Engineer: The site on this RNA-binding protein from Bdellovibrio bacteriovorus poses a mixed chemical problem. Its strands expose a leucine and a valine among charged and polar side chains, beside a short loop, so a nanobody has to cover a nonpolar patch while accommodating charges of both signs.

The target is: MVGKGDGNDVVVIRRNGLGSQVQSGDSDKDPVDVRERVRFVLQEMLSCLVAEPSQTTVRVSVGSKTTLYEIDTVSADFGRIVGSKGRTIESMRCLVAAMCGSAGFRAVLQIKDEARFVRKT

The starting nanobody is: QVQLQESGGGLVQAGGSLRLSCAASGSLAGFIIVGWYRQAPGKQREFVAISAEGRGFYAGSVKGRFTISRDNAKNTVYLQMNSLEPEDTAVYYCNVESEGDEYWGQGTQVTVSA

Backbone model:
Amino acid sequence: MVGKGDGNDVVVIRRNGLGSQVQSGDSDKDPVDVRERVRFVLQEMLSCLVAEPSQTTVRVSVGSKTTLYEIDTVSADFGRIVGSKGRTIESMRCLVAAMCGSAGFRAVLQIKDEARFVRKT
Amino acid sequence: QVQLQESGGGLVQAGGSLRLSCAASGSLAGFIIVGWYRQAPGKQREFVAISAEGRGFYAGSVKGRFTISRDNAKNTVYLQMNSLEPEDTAVYYCNVESEGDEYWGQGTQVTVSA
Repeated sequence: MVGKGDGNDVVVIRRNGLGSQVQSGDSDKDPVDVRERVRFVLQEMLSCLVAEPSQTTVRVSVGSKTTLYEIDTVSADFGRIVGSKGRTIESMRCLVAAMCGSAGFRAVLQIKDEARFVRKT
Repeated sequence: QVQLQESGGGLVQAGGSLRLSCAASGSLAGFIIVGWYRQAPGKQREFVAISAEGRGFYAGSVKGRFTISRDNAKNTVYLQMNSLEPEDTAVYYCNVESEGDEYWGQGTQVTVSA
């Protein structure tokens, strides 16, 4: 067994997911590439959640610092995307914010007409 | 290159309404995202509302009470704020974005008293 030498210099090993900070390549990743990859990831997650994948799309609107992802779907799938107590959509918002933030831009995720389908009374 | 001037802030009692205006020094037609952000003392600036392609996006805390709009003929962005609450007290900033550029106004104070 190793014993000393402090395999701890192997702490360099931790530069990893943790040690590599958030520089997954660099802090200036190409936003165009990340933006589309996030759209693709969203579409794939939605395809696994909804009953009508062919009727669920993600529209993207782009500014220099902000990207807006809007989920367009059918009303029958709205609840599947929102999830119990909104947990599913909120988890997606958190992931999208993290992925986009690491590439240097802000992101907002919204289901089209979400406010209209949520019981307001 | 584009200058933004906010107006319409002020002191208002809870439950009241205000309409913020943001006049741009040039055409807004090339800016696909326009929006409003706010910053309360001691906090980070936060998203309030964005308009893109005629669709509005809102922070959860203001949804249903605030409405963003834009008038390209007047080069002006508006934020209609209804049912104001003390928690809405902040400096409100207008923001417009195009490919490559982003412009901010200097902010207008909104204070909502109980």

Analyst: Every structure and effect here is a prediction, with no binding measurements behind it. Numbering runs sequentially along each chain and follows no antibody scheme.

Engineer: What does A52F in the binder's CDR2 do?

Analyst: Predicted affinity is higher. Ala52 only grazes target Leu68, whereas Phe52 packs against both Leu68 and Ser61, probably covering surface that a methyl group cannot reach. Binder Lys63 also gains a hydrogen bond to target Gln110, while binder Glu53 loses one to Ser61. This mutant becomes the baseline.

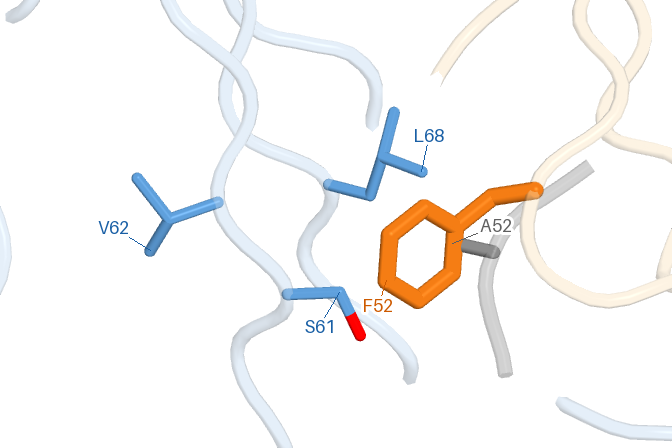
A52F beside target Ser61, Val62 and Leu68, with the old side chain gray, the new one orange and target residues blue. These views use one predicted model apiece and draw its polar contacts as dashes; some don't hold up in repeat predictions, and the text doesn't count them.

Engineer: What about F57Y in CDR2 with S98T in CDR3?

Analyst: The pair is a predicted loss. Phe57 lies against target Leu68, Glu70, Val108 and Gln110. Tyrosine adds a hydrogen bond to Glu70 but gives up Val108. Binder Ile50 trades Leu68 for Val108, and binder Gly56 loses its backbone hydrogen bond to Gln110. Thr98 keeps the backbone bond that serine makes to target Ser64.

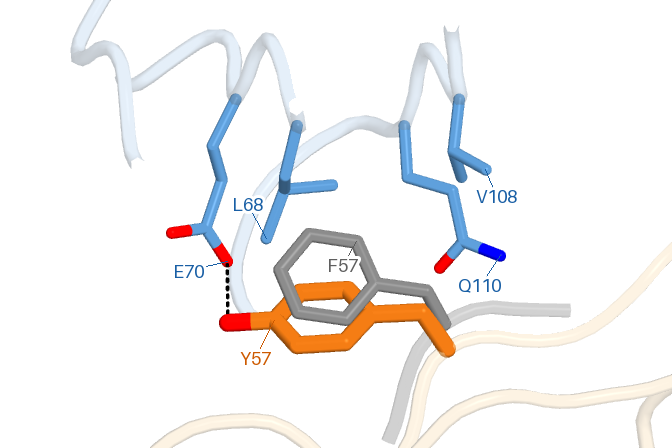
F57Y among target Leu68, Glu70, Val108 and Gln110.

Engineer: And F57Y with the CDR3 mutation D101H?

Analyst: Predicted affinity decreases. The same rearrangement occurs around Tyr57. In addition, His101 only brushes target Ser64, where Asp101 makes a backbone hydrogen bond. Either mutation could contribute.

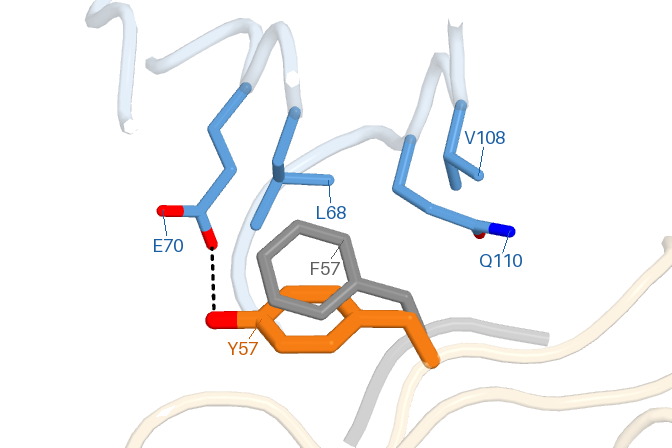
The F57Y site with target Leu68, Glu70, Val108 and Gln110.

Engineer: How does F57Y fare alone?

Analyst: It is predicted to diminish binding by itself. Tyr57 again bonds to target Glu70 and leaves Val108, while binder Ile50 loses its packing on Leu68 and binder Gly56 its bond to Gln110. The hydroxyl's new bond apparently does not repay the disturbance to its neighbors.

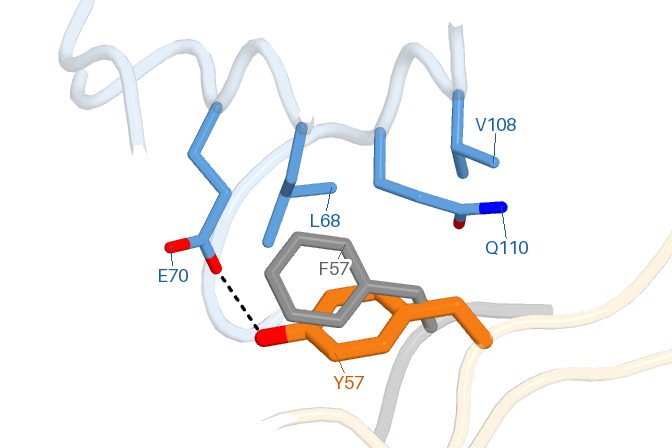
F57Y facing target Leu68, Glu70, Val108 and Gln110.

Engineer: What happens with I50M in CDR2?

Analyst: There is a large predicted loss. In the baseline, Ile50 rests against target Thr66 and Leu68. Methionine keeps both and reaches Val108, and binder Phe52 picks up target Val62. However, binder Phe57 loses Val108, and binder Gly56 and Lys63 lose their hydrogen bonds to target Gln110. The longer side chain may crowd its neighbors, gaining contact at their expense.

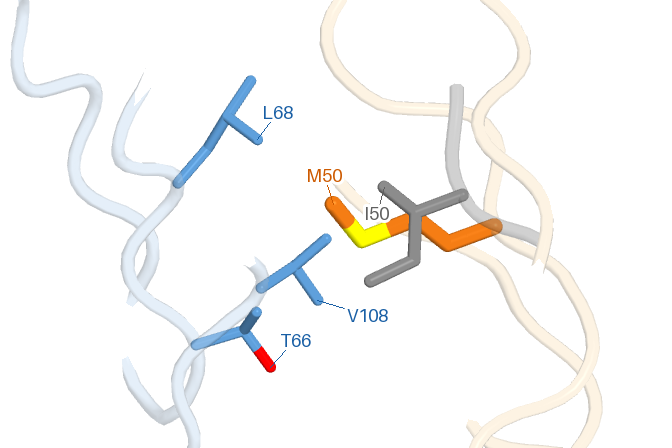
I50M near target Thr66, Leu68 and Val108.

Engineer: Suppose CDR2 carries F57L and Y58K.

Analyst: Predicted affinity is far lower, and the mutant has no reliable modelled pose. Leucine replaces the ring that spans target Leu68, Glu70, Val108 and Gln110, while lysine replaces a tyrosine whose backbone bonds to Gln110. Losing broad aromatic packing is a plausible cause, but the two effects cannot be separated.

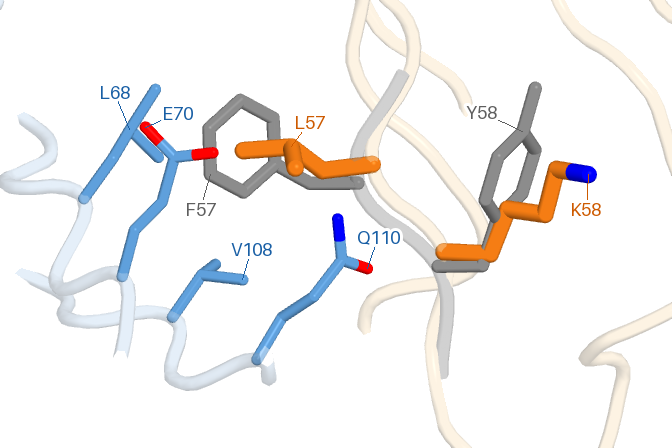
F57L and Y58K laid onto the baseline pose, with target Leu68, Glu70, Val108 and Gln110.

Engineer: What do I50K and G56T, both in CDR2, give?

Analyst: They give a predicted loss, with the nanobody in a different pose. In place of isoleucine's packing on target Thr66 and Leu68, Lys50 forms a salt bridge with Glu70 and a hydrogen bond to Ser61, close to the like charge of target Arg59. Thr56 has no stable contact, so glycine's backbone bond to Gln110 is gone. The new polar contacts seem a poor exchange for the old arrangement.

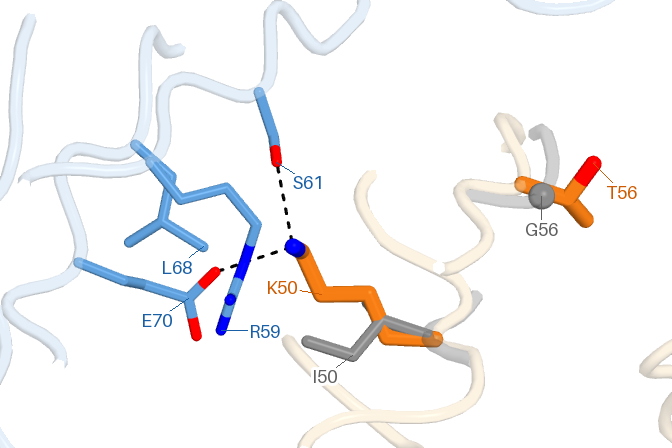
I50K and G56T, with the old binder laid onto the new pose, beside target Arg59, Ser61, Leu68 and Glu70.

Engineer: And E53G in the same loop?

Analyst: Predicted affinity decreases sharply, and no dependable pose emerges. Glu53 has no persistent target contact in the baseline, so the contacts do not explain this. Glycine might loosen the loop that presents the neighboring Phe52.

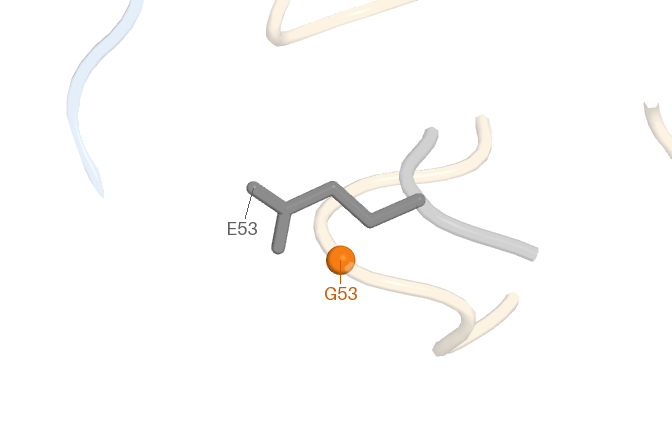
E53G, with no target residue close enough to be drawn.

Engineer: In CDR3, what comes of E97Y with G100N?

Analyst: The pair is predicted to diminish binding greatly, leaving the pose uncertain. Glu97 hydrogen-bonds to the backbone of target Ser64, Lys65 and Thr66 and to the Thr66 side chain. It also packs against Lys65 and forms a salt bridge with Arg106. A bulky, neutral tyrosine is unlikely to reproduce that carboxylate network. Gly100 only skims Ser64 and Lys65, though replacing it could alter the loop's shape.

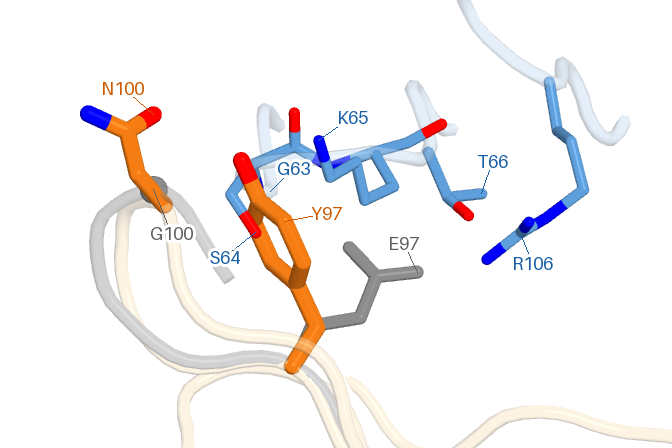
E97Y and G100N laid onto the baseline pose, with target Gly63, Ser64, Lys65, Thr66 and Arg106.

Engineer: What about F52L and R55K in CDR2?

Analyst: Predicted affinity is much lower, and the mutant cannot be placed with confidence. In the baseline, Phe52 covers target Ser61 and Leu68, and Arg55 forms a salt bridge with target Glu70. Leucine stays nonpolar and lysine stays positive, which suggests that shape or reach matters at one or both positions.

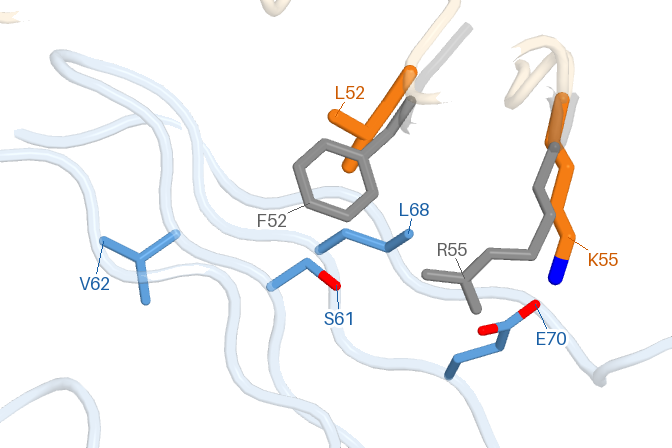
R55K and F52L with target Ser61, Val62, Leu68 and Glu70.

Engineer: How does R55G do with E102P in CDR3?

Analyst: It is a large predicted loss, with no trustworthy pose. Both side chains form salt bridges in the baseline, Arg55 with target Glu70 and Glu102 with target Arg106. Glu102 also lies against target Lys65. Neither replacement carries a charge, and both change backbone flexibility, so several causes are possible.

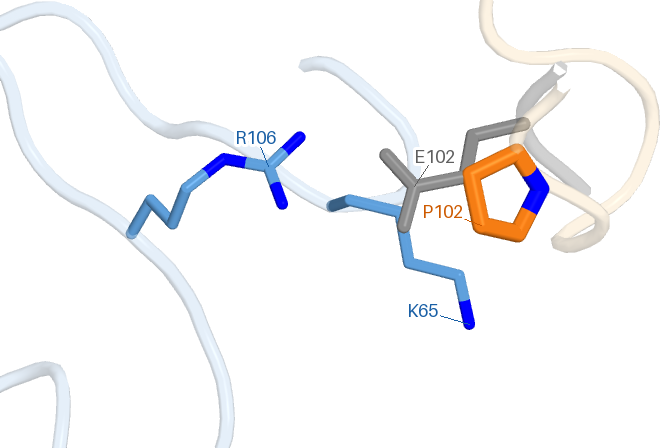
E102P laid onto the baseline pose, near target Lys65 and Arg106.

Engineer: And F57Y together with D101T?

Analyst: Predicted affinity is lower. Thr101 preserves the backbone bond to target Ser64, while Tyr57 again exchanges Val108 packing for a bond to Glu70. Binder Ile50 and Gly56 lose their contacts with Leu68 and Gln110, respectively. This resembles F57Y alone, with no sign that threonine compensates.

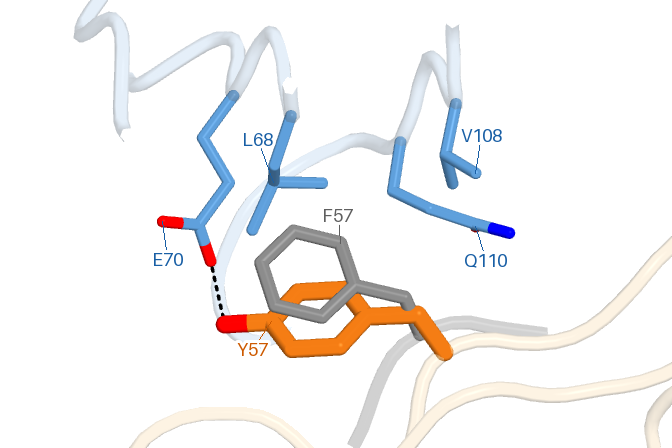
F57Y alongside target Leu68, Glu70, Val108 and Gln110.

Engineer: What follows from F52S with Y58A?

Analyst: Predicted affinity decreases steeply, and the pose is unresolved. CDR2 loses two aromatic rings. Serine is probably too small and polar to replace Phe52 against target Ser61 and Leu68. Tyr58 bonds to target Gln110 through its backbone, so any role for its ring may be indirect.

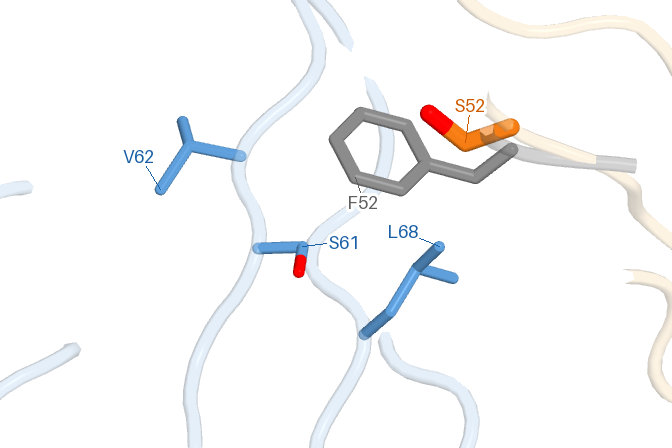
F52S laid onto the baseline pose, with target Ser61, Val62 and Leu68.

Engineer: What about F52A with G100D?

Analyst: That is a predicted loss. Back at alanine, position 52 gives up target Ser61 and scarcely reaches Leu68. Asp100 makes only glancing contact with target Ser64. Given the effect of A52F alone, the missing ring is a likely cause, though aspartate may contribute.

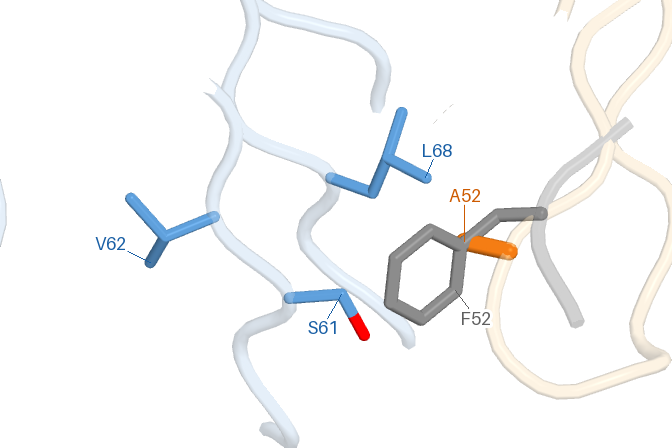
F52A beside target Ser61, Val62 and Leu68.

Engineer: What does R55P do?

Analyst: It is predicted to diminish binding severely, with no convincing pose. Proline removes the salt bridge to target Glu70 and constrains the CDR2 backbone. Even this single mutation cannot distinguish lost charge from altered loop shape.

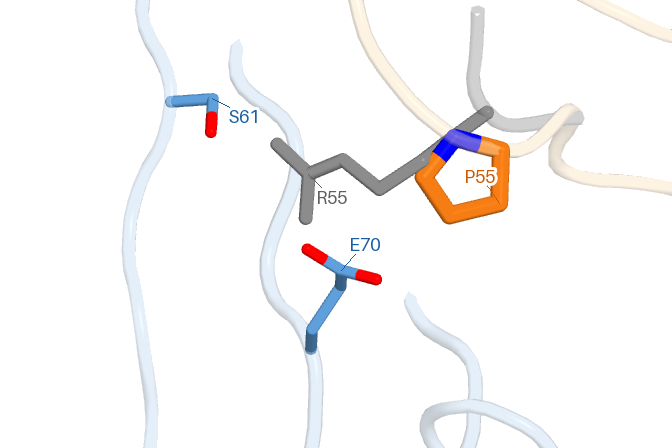
R55P laid onto the baseline pose, near target Ser61 and Glu70.

Engineer: And I33G in CDR1?

Analyst: Predicted affinity decreases. Ile33 lightly touches target Gly63, Thr66 and Leu68, whereas glycine holds no lasting contact. The pose shifts, bringing binder Phe52 against target Val62 and Gly63. Isoleucine may help set how the nanobody sits despite its light contact.

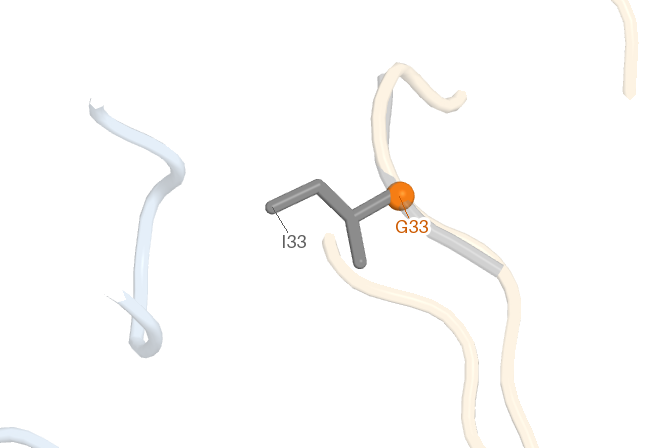
I33G, with the old binder laid onto the new pose and no target residue close enough to be drawn.

Engineer: What happens with I50V and G56S in CDR2?

Analyst: The pair is predicted to boost binding and becomes the baseline, retaining Phe52. Val50 only grazes target Leu68, where isoleucine packs against Thr66 and Leu68. Ser56 keeps glycine's backbone bond to target Gln110. These contacts do not explain the gain. Valine might leave its neighbors more room, or serine might steady the loop, but neither mutation is seen alone.

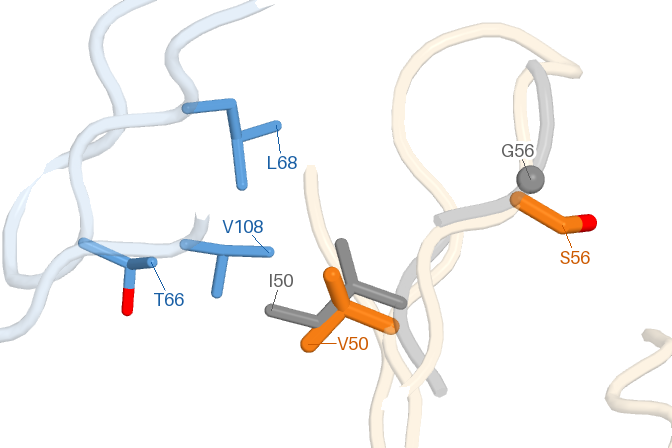
I50V and G56S with target Thr66, Leu68 and Val108.

Engineer: On that baseline, what do F57Y and D101S do?

Analyst: Predicted affinity is far lower. Tyr57 still lies against target Leu68, Glu70 and Gln110 but loses Val108, this time without gaining a hydrogen bond to Glu70. Ser101 keeps the backbone bond to target Ser64. An unpaired hydroxyl could be costly, although D101S or the changed background may account for the size of the loss.

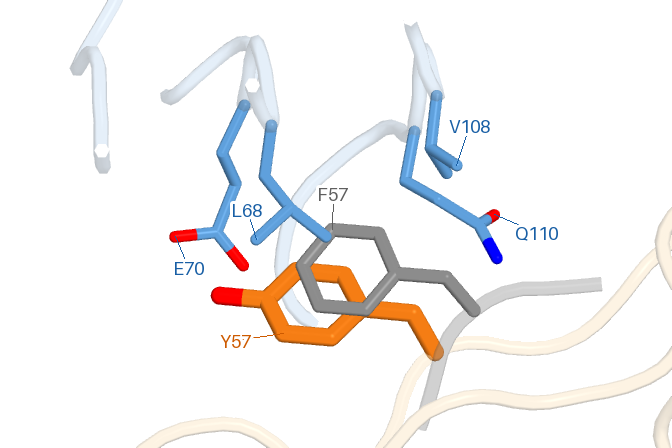
F57Y set against target Leu68, Glu70, Val108 and Gln110.

Engineer: Which design is best overall?

Analyst: It is the one carrying I50V, A52F and G56S. Its predicted affinity is far higher than that of the starting nanobody, and its interface is modelled with moderate confidence.

Its sequence is: QVQLQESGGGLVQAGGSLRLSCAASGSLAGFIIVGWYRQAPGKQREFVAVSFEGRSFYAGSVKGRFTISRDNAKNTVYLQMNSLEPEDTAVYYCNVESEGDEYWGQGTQVTVSA

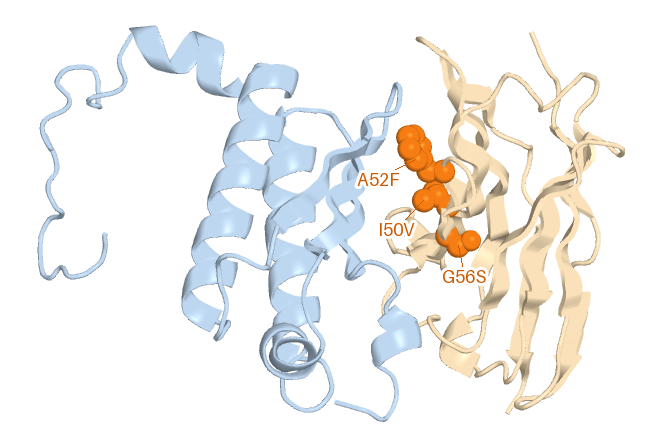
The whole final complex, with the target pale blue, the binder pale orange and the side chains changed by I50V, A52F and G56S as orange spheres.

Engineer: So what does this target want from a binder?

Analyst: The predictions favor two phenylalanines in CDR2, with Phe52 over target Ser61 and Leu68, and Phe57 across Leu68, Glu70, Val108 and Gln110. Framework Phe47 adds packing on Val108. Nearby, they favor the small Val50 and Ser56 as a pair.

Around this patch, they favor complementary charges. Binder Arg55 pairs with target Glu70, and binder Lys63 with target Glu114. Binder Glu97 and Glu102 pair with target Arg106, which framework Tyr37 also contacts. Glu97 further grips the target backbone from Ser64 to Thr66. Backbone hydrogen bonds link binder positions 56 and 58 to Gln110, and 98 and 101 to Ser64.

The predictions disfavor a hydroxyl on the ring at binder position 57, methionine at 50, proline at 55, and glycine at 33 or 53. Mutants with leucine or serine at 52, lysine at 50, or no acid at 97 or 102 also show predicted losses, though each carries a second mutation. Above all, they argue against adding a contact at the cost of Phe57's packing on target Val108 and the hydrogen bonds to target Gln110.